The target was elongation factor Ts.

Target sequence: MHPGNKLASLVGFNLSSVDNIEDIGKNIAMQIAAMNPLGLNEADITQDIIDKEVEIGKDLARQEGKPEEMLEKIAMGRLKKFFKENTLINQTYIKDSKKTVMQYLKDANTDLRIGSFKRVSLG

Starting nanobody, numbered sequentially along the chain: QVQLQESGGGLVQAGGSLRLSCAASGRTDSLKVMGWFRQAPGKEREFVAAVYLNIDYTYNADSVKGRFTISRDNAKNTVSLQMNSLKPEDTAVYYCAASRGLQVRAPSFAYWGQGTQVTVSS

In silico complex, binder last:
Amino acid sequence: MHPGNKLASLVGFNLSSVDNIEDIGKNIAMQIAAMNPLGLNEADITQDIIDKEVEIGKDLARQEGKPEEMLEKIAMGRLKKFFKENTLINQTYIKDSKKTVMQYLKDANTDLRIGSFKRVSLG
Amino acid sequence: QVQLQESGGGLVQAGGSLRLSCAASGRTDSLKVMGWFRQAPGKEREFVAAVYLNIDYTYNADSVKGRFTISRDNAKNTVSLQMNSLKPEDTAVYYCAASRGLQVRAPSFAYWGQGTQVTVSS
Repeated sequence: MHPGNKLASLVGFNLSSVDNIEDIGKNIAMQIAAMNPLGLNEADITQDIIDKEVEIGKDLARQEGKPEEMLEKIAMGRLKKFFKENTLINQTYIKDSKKTVMQYLKDANTDLRIGSFKRVSLG
Repeated sequence: QVQLQESGGGLVQAGGSLRLSCAASGRTDSLKVMGWFRQAPGKEREFVAAVYLNIDYTYNADSVKGRFTISRDNAKNTVSLQMNSLKPEDTAVYYCAASRGLQVRAPSFAYWGQGTQVTVSS
């Protein structure tokens, strides 16, 4: 949570009758507040954001002295990390670093999925 | 400019497996993503899986994760979808799609195959 701001997180699931769904929801909301994912999965990341991340990766590789012909490949490799860090289901779960958020959900119920989420400043 | 041809569809019993293949021809050198979508009768077309062709990164829909694996074959213009532990709910026409961009939502795909039927019986 940033100094001077209050944050709230909401999460919706595809199922309502899963055991401990309220605790699961609280844990996922905590994940969202702490890790600030840009979207649920890779499909939620817009082309504009992807293009900017690729250009940043090229610029960084260029500053490191990498050959111009390798820049795109290096930048695309960095995109894998970008997806892992910035999409909710791929993030490392903060309460158990051996799991992703996806694995945490599947451990609770193999059919459980996040339908939507929001992260909101309460000002 | 790019033609996509699916193969490998058919009838299979629940719990069984199928492997779909998609061959791309034409001007394929700038393709960045290839993937699979499916459409069941009366439902909207839905994303199944995609592979980023210039890196070893794949993305699967949550509903098929752990059961389906998309991969590139040794032929550089071919992708496959290995479908294991098939369920009647997987019954659909499966479409191969390709894009010159990196976004994986359906509108981002400019090239589509004609589709191949997969039927999973109980």

All structures and binding changes described here were predicted by computation, and none was measured.

The first candidate, carrying L102W and V104L in the binder's CDR3, probably bound far less strongly than the starting design. L102 had rested against target I50 and M76, with a backbone hydrogen bond to target Q47, while V104 touched target A43. No reliable pose emerged. Both substitutions added bulk, so crowding was plausible, though neither could be blamed alone. The starting design remained the incumbent.

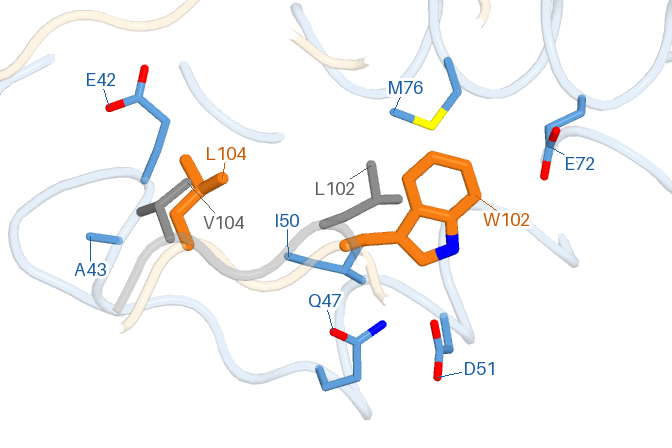
Binder L102W and V104L near target A43, Q47, I50 and M76, with old side chains gray, new ones orange and target residues blue. The close-ups each come from a single predicted structure, whose polar contacts are dashed; the text goes by what most predictions agree on, which may be fewer bonds.

With L102H alone, binding was predicted to be compromised relative to the incumbent. The model could not place this candidate with confidence. Histidine is more polar than leucine and differently shaped, and it probably made a poorer partner for the nonpolar side chains of target I50 and M76. L102 was kept.

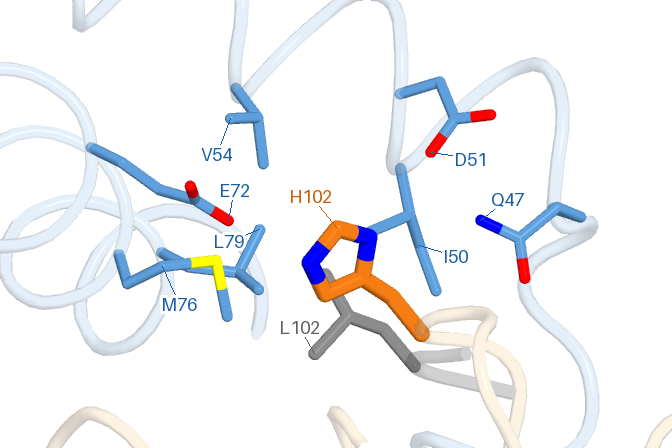
Binder L102H among target Q47, I50, M76 and L79.

The Y57I and Y59N candidate, altered in CDR2, was computed to bind the target far worse and was dropped. Binder Y57 had hydrogen-bonded to target E42 and lain against E42, K80 and F83. Binder Y59 had hydrogen-bonded to target N41 and covered N41, E42 and A43. Removing both rings and their hydroxyls probably stripped away too much of this surface, and no dependable pose remained.

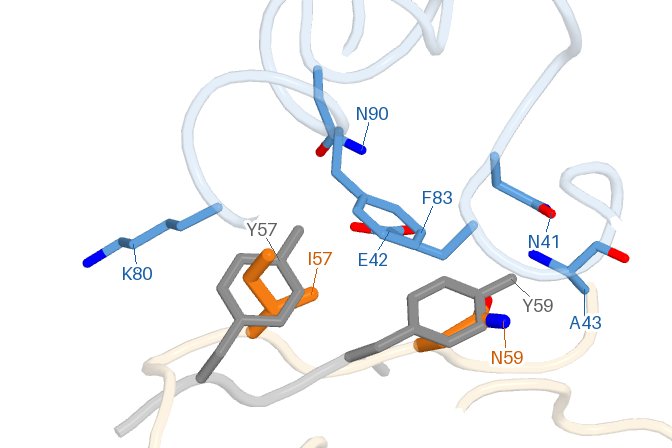
Binder Y57I and Y59N beside target N41, E42, A43, K80 and F83.

Y59H with Q103V produced looser predicted binding than the incumbent, and neither was kept. In CDR3, Q103 had contacted target T46 and Q47 and hydrogen-bonded to the backbone of target A43 and I45. A valine side chain cannot form such bonds, and histidine might not have reached target N41 as Y59 did. The new pose was uncertain, and the two effects could not be separated.

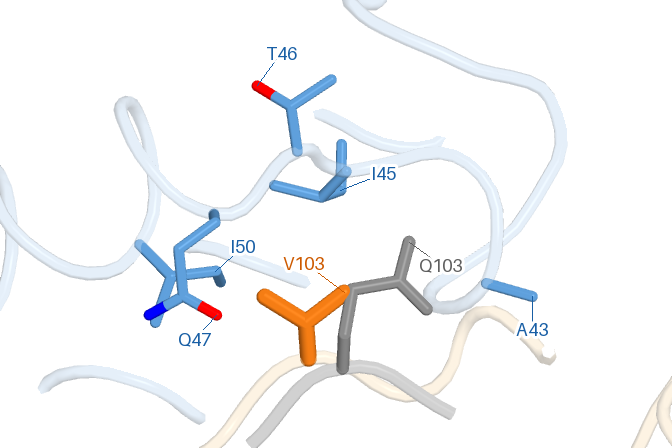
Binder Q103V beside target A43, I45, T46 and Q47.

Once I55D was in the sequence, the expected affinity was much lower. I55, in CDR2, had nestled against target M76 and K80, whereas the variant had no trustworthy placement. An aspartate might seem a good partner for a lysine, but the result suggested that nonpolar contact with the methionine and the lysine's carbon chain mattered more. I55 stayed.

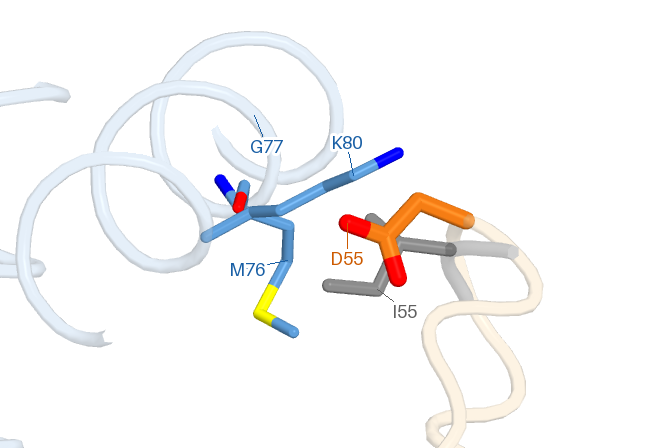
Binder I55D next to target M76, G77 and K80.

The candidate with N54D in CDR2 and G101Q in CDR3 was predicted to bind more strongly, and it became the incumbent. N54 had leaned on target M76, which D54 only grazed, and binder position 101 skimmed target Q47 both before and after. Nearby, binder Q103 exchanged its hydrogen bonds to the backbone of target A43 and I45 for one to the backbone of Q47. CDR3 may have settled differently, but the contacts did not clearly explain the gain or assign it to either substitution.

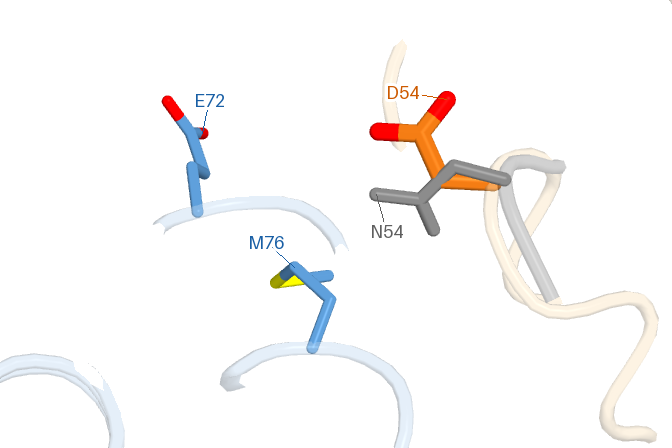
Binder N54D near target E72 and M76.

When Q103G and R105F were made in CDR3, modelled binding was severely compromised. In the incumbent, Q103 lay along target T46 and Q47 and hydrogen-bonded with the latter, while R105 touched target A43. Glycine removed a side chain and may have loosened the loop, and phenylalanine put a nonpolar ring near the acidic target D44. Either could have contributed. The candidate lacked a credible pose and was set aside.

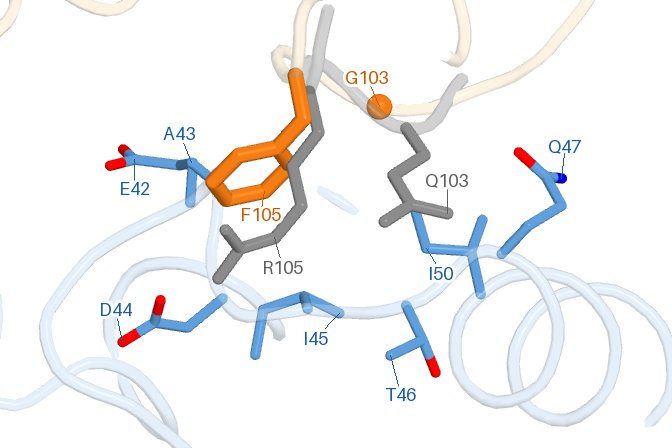
Binder Q103G and R105F, laid onto the earlier design's pose, near target A43, D44, T46 and Q47.

The Q103E candidate bound the target better in the model. E103 preserved the glutamine's interactions: contact with target T46 and Q47, a hydrogen bond from its own backbone to Q47, and another to the backbone of Q47. Glutamate has nearly the same shape, and its charge may have made it a better acceptor for a backbone NH, although the unchanged contacts left the cause open. E103 joined D54 and Q101 in the incumbent.

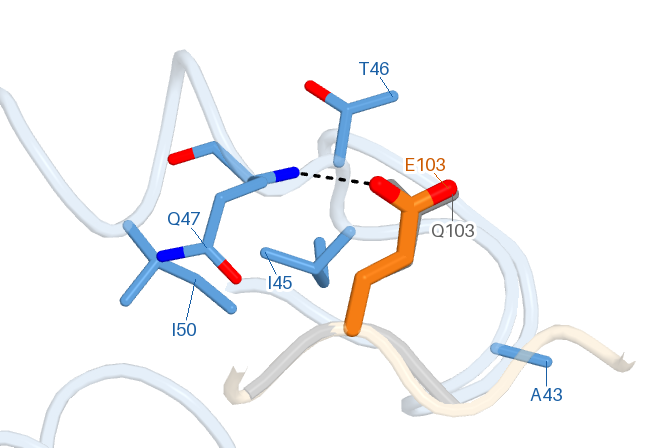
Binder Q103E alongside target I45, T46 and Q47.

Compared with that incumbent, Y57F with V104G gave much looser computed binding. Phenylalanine retained the ring that had met target K80 and F83 but lacked the hydroxyl for bonding to target E42. Glycine removed the side chain that had touched target A43. With no firm pose and no single substitution to compare, the cost of each loss was unknown. Both were discarded.

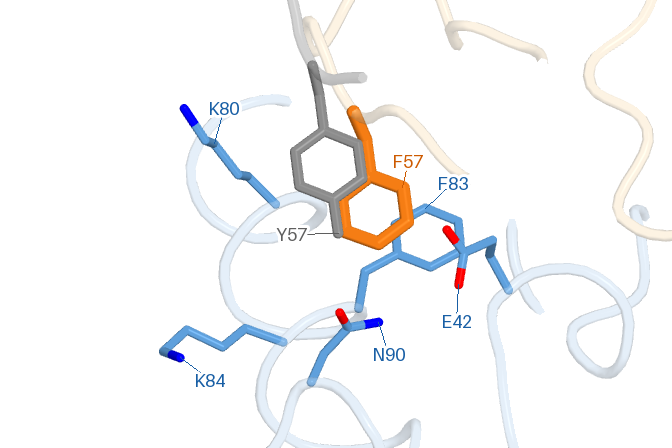
Binder Y57F among target E42, K80, F83 and K84.

With I55W and Y59N in place, predicted affinity fell sharply, and the incumbent stood. I55 had contacted target M76 and K80, by now with a backbone hydrogen bond to K80 as well. Tryptophan may have been too large there, while asparagine may have been too short to replace Y59 across target N41, E42 and A43. The complex was too uncertain to check either idea.

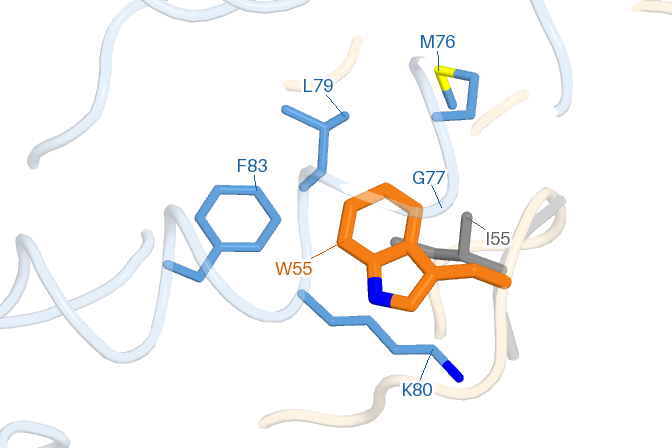
Binder I55W, laid onto the earlier design's pose, near target M76, K80 and F83.

The L102D candidate probably bound far less strongly, and the model found no convincing arrangement for it. A short, charged side chain replaced the leucine that had spanned target I50 and M76. Burying a carboxylate against nonpolar groups costs it its surrounding water with little in return, a likely reason for the loss. Leucine was again retained.

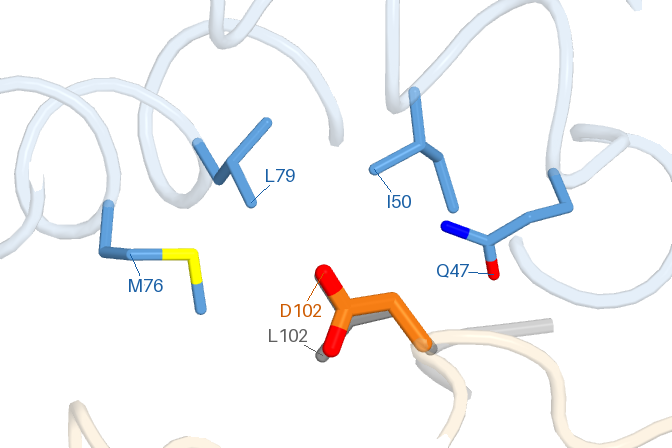
Binder L102D, superimposed on the earlier design's pose, with target Q47, I50, M76 and L79.

Making L102H and E103G together was expected to impair binding greatly. The pair removed both the leucine against target I50 and M76 and the glutamate along target T46 and Q47, leaving the pose unresolved. L102H had already been unfavorable alone in an earlier background, and losing the neighboring side chain plausibly added to the damage. Neither was carried forward.

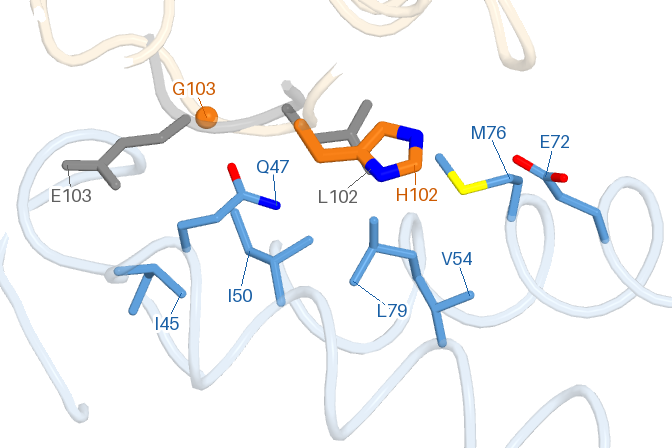
Binder L102H and E103G near target I45, Q47, I50 and M76.

The Q101G and E103S candidate was predicted to bind the target worse and was not adopted. The restored G101 brushed target Q47, as glutamine had. S103 kept its own backbone bond to Q47 but lost the bond to that residue's backbone and the contact with target T46, suggesting that serine was too short. Elsewhere, binder I55 lost its backbone bond to target K80, binder D62 left target M102, and binder D54 came close to the like-charged target E72.

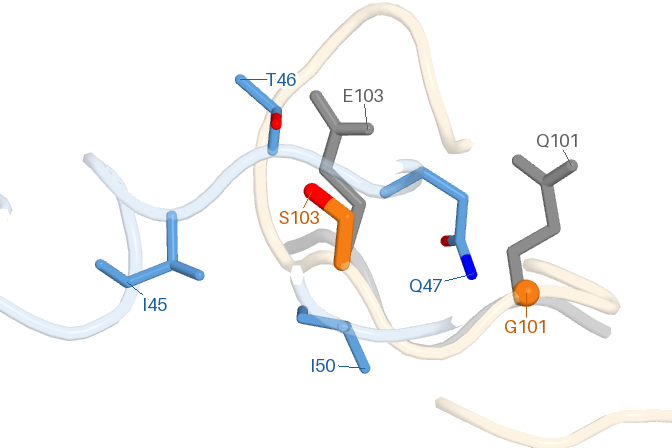
Binder E103S and Q101G beside target I45, T46, Q47 and I50.

Y52D, in CDR2, produced far looser modelled binding than the incumbent and was rejected. Y52 had rested on target F83, and the aspartate variant could not be reliably positioned. The substitution probably gave up a useful contact between aromatic rings while bringing a negative charge near target E42.

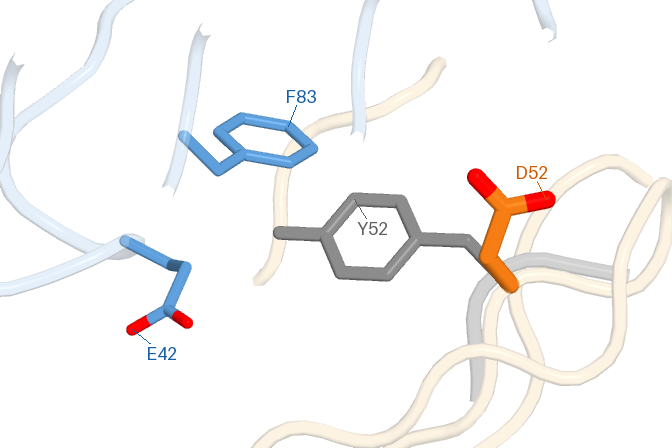
Binder Y52D, laid onto the earlier design's pose, with target E42 and F83.

Once Y52W and Q101K were in the sequence, computed affinity was much higher, and both entered the incumbent. W52 held the contact with target F83 and also reached target E42. K101, like the glutamine before it, made only glancing contact with target Q47, and the binder's framework residue D62 lost contact with target M102. The broader tryptophan ring offered the most visible explanation, but a contribution from the lysine's charge could not be excluded.

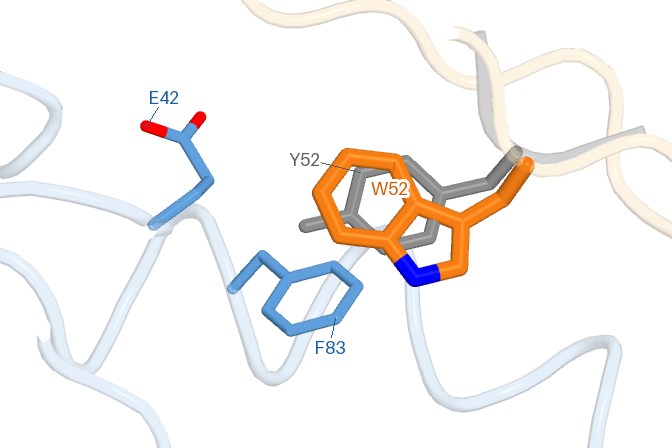
Binder Y52W beside target E42 and F83.

The Y59M candidate probably bound about as strongly as the incumbent, according to the model. M59 still covered target N41, E42 and A43, although the hydrogen bond to N41 disappeared and binder E103 no longer touched target T46. This suggested that covering the patch mattered more than the tyrosine's hydrogen bond. With no clear gain, Y59 stayed.

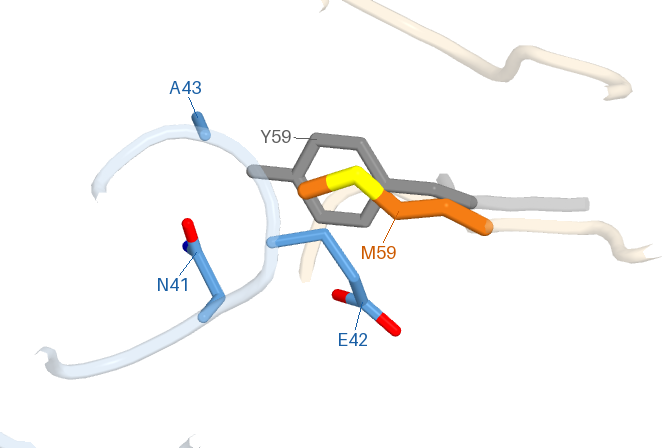
Binder Y59M next to target N41, E42 and A43.

With Y59Q and K101Y, binding was predicted to be badly compromised, and both were dropped. Glutamine resembles methionine in length but is more polar, so it may have covered target N41, E42 and A43 poorly. Tyrosine also removed a charge and added a bulky ring where K101 had scarcely met target Q47. No secure pose was available to distinguish these possibilities.

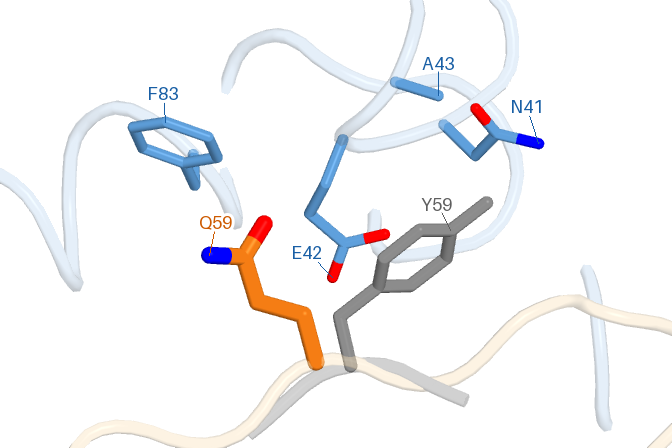
Binder Y59Q near target N41, E42, A43 and F83.

After W52R was introduced, expected affinity was far lower. The binder adopted a different pose: whereas W52 had lain against target E42 and F83, R52 formed a salt bridge with target E53 and a hydrogen bond to the backbone of target I49. These polar contacts apparently did not compensate for abandoning the original arrangement, and W52 was kept.

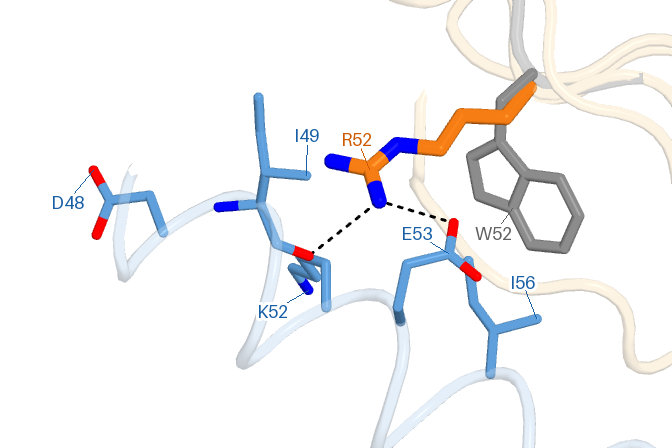
Binder W52R, with the old binder laid onto the new pose, near target I49, K52 and E53.

The best design was the last incumbent, which carried Y52W, N54D, G101K and Q103E. It had a confidently modelled interface and was predicted to bind far better than the starting nanobody.

Final sequence: QVQLQESGGGLVQAGGSLRLSCAASGRTDSLKVMGWFRQAPGKEREFVAAVWLDIDYTYNADSVKGRFTISRDNAKNTVSLQMNSLKPEDTAVYYCAASRKLEVRAPSFAYWGQGTQVTVSS

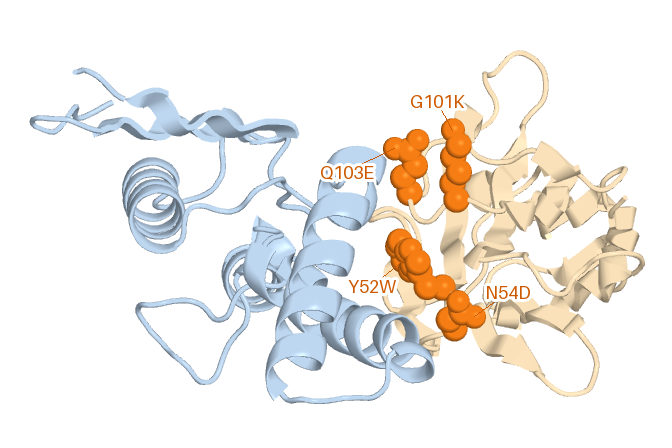
The whole final complex, with the target pale blue, the binder pale orange and side chains that differ from the start as orange spheres.

Overall, the predictions favored an interface carried by CDR2 and CDR3. In CDR2, they favored a large aromatic residue at binder position 52 against target F83 and E42, isoleucine at 55 against target M76 and K80, and tyrosine at 57 between target E42, K80 and F83, though 57 was only ever changed in pairs. Either tyrosine or methionine served at 59, over target N41 to A43.

In CDR3, they favored leucine at 102 against target I50 and M76, and glutamate at 103 along target T46 and Q47. Support for valine at 104, on target A43, came only from paired substitutions. Binder D54 and K101 sat at the margins with their individual worth unresolved, and the salt bridge from binder K32 to target E72 was never tested. The predictions argued against charged residues at binder positions 52, 55 and 102, against histidine at 102 and, less directly, against polar replacements at 59, short side chains at 103 and extra bulk at 55, 102 or 104.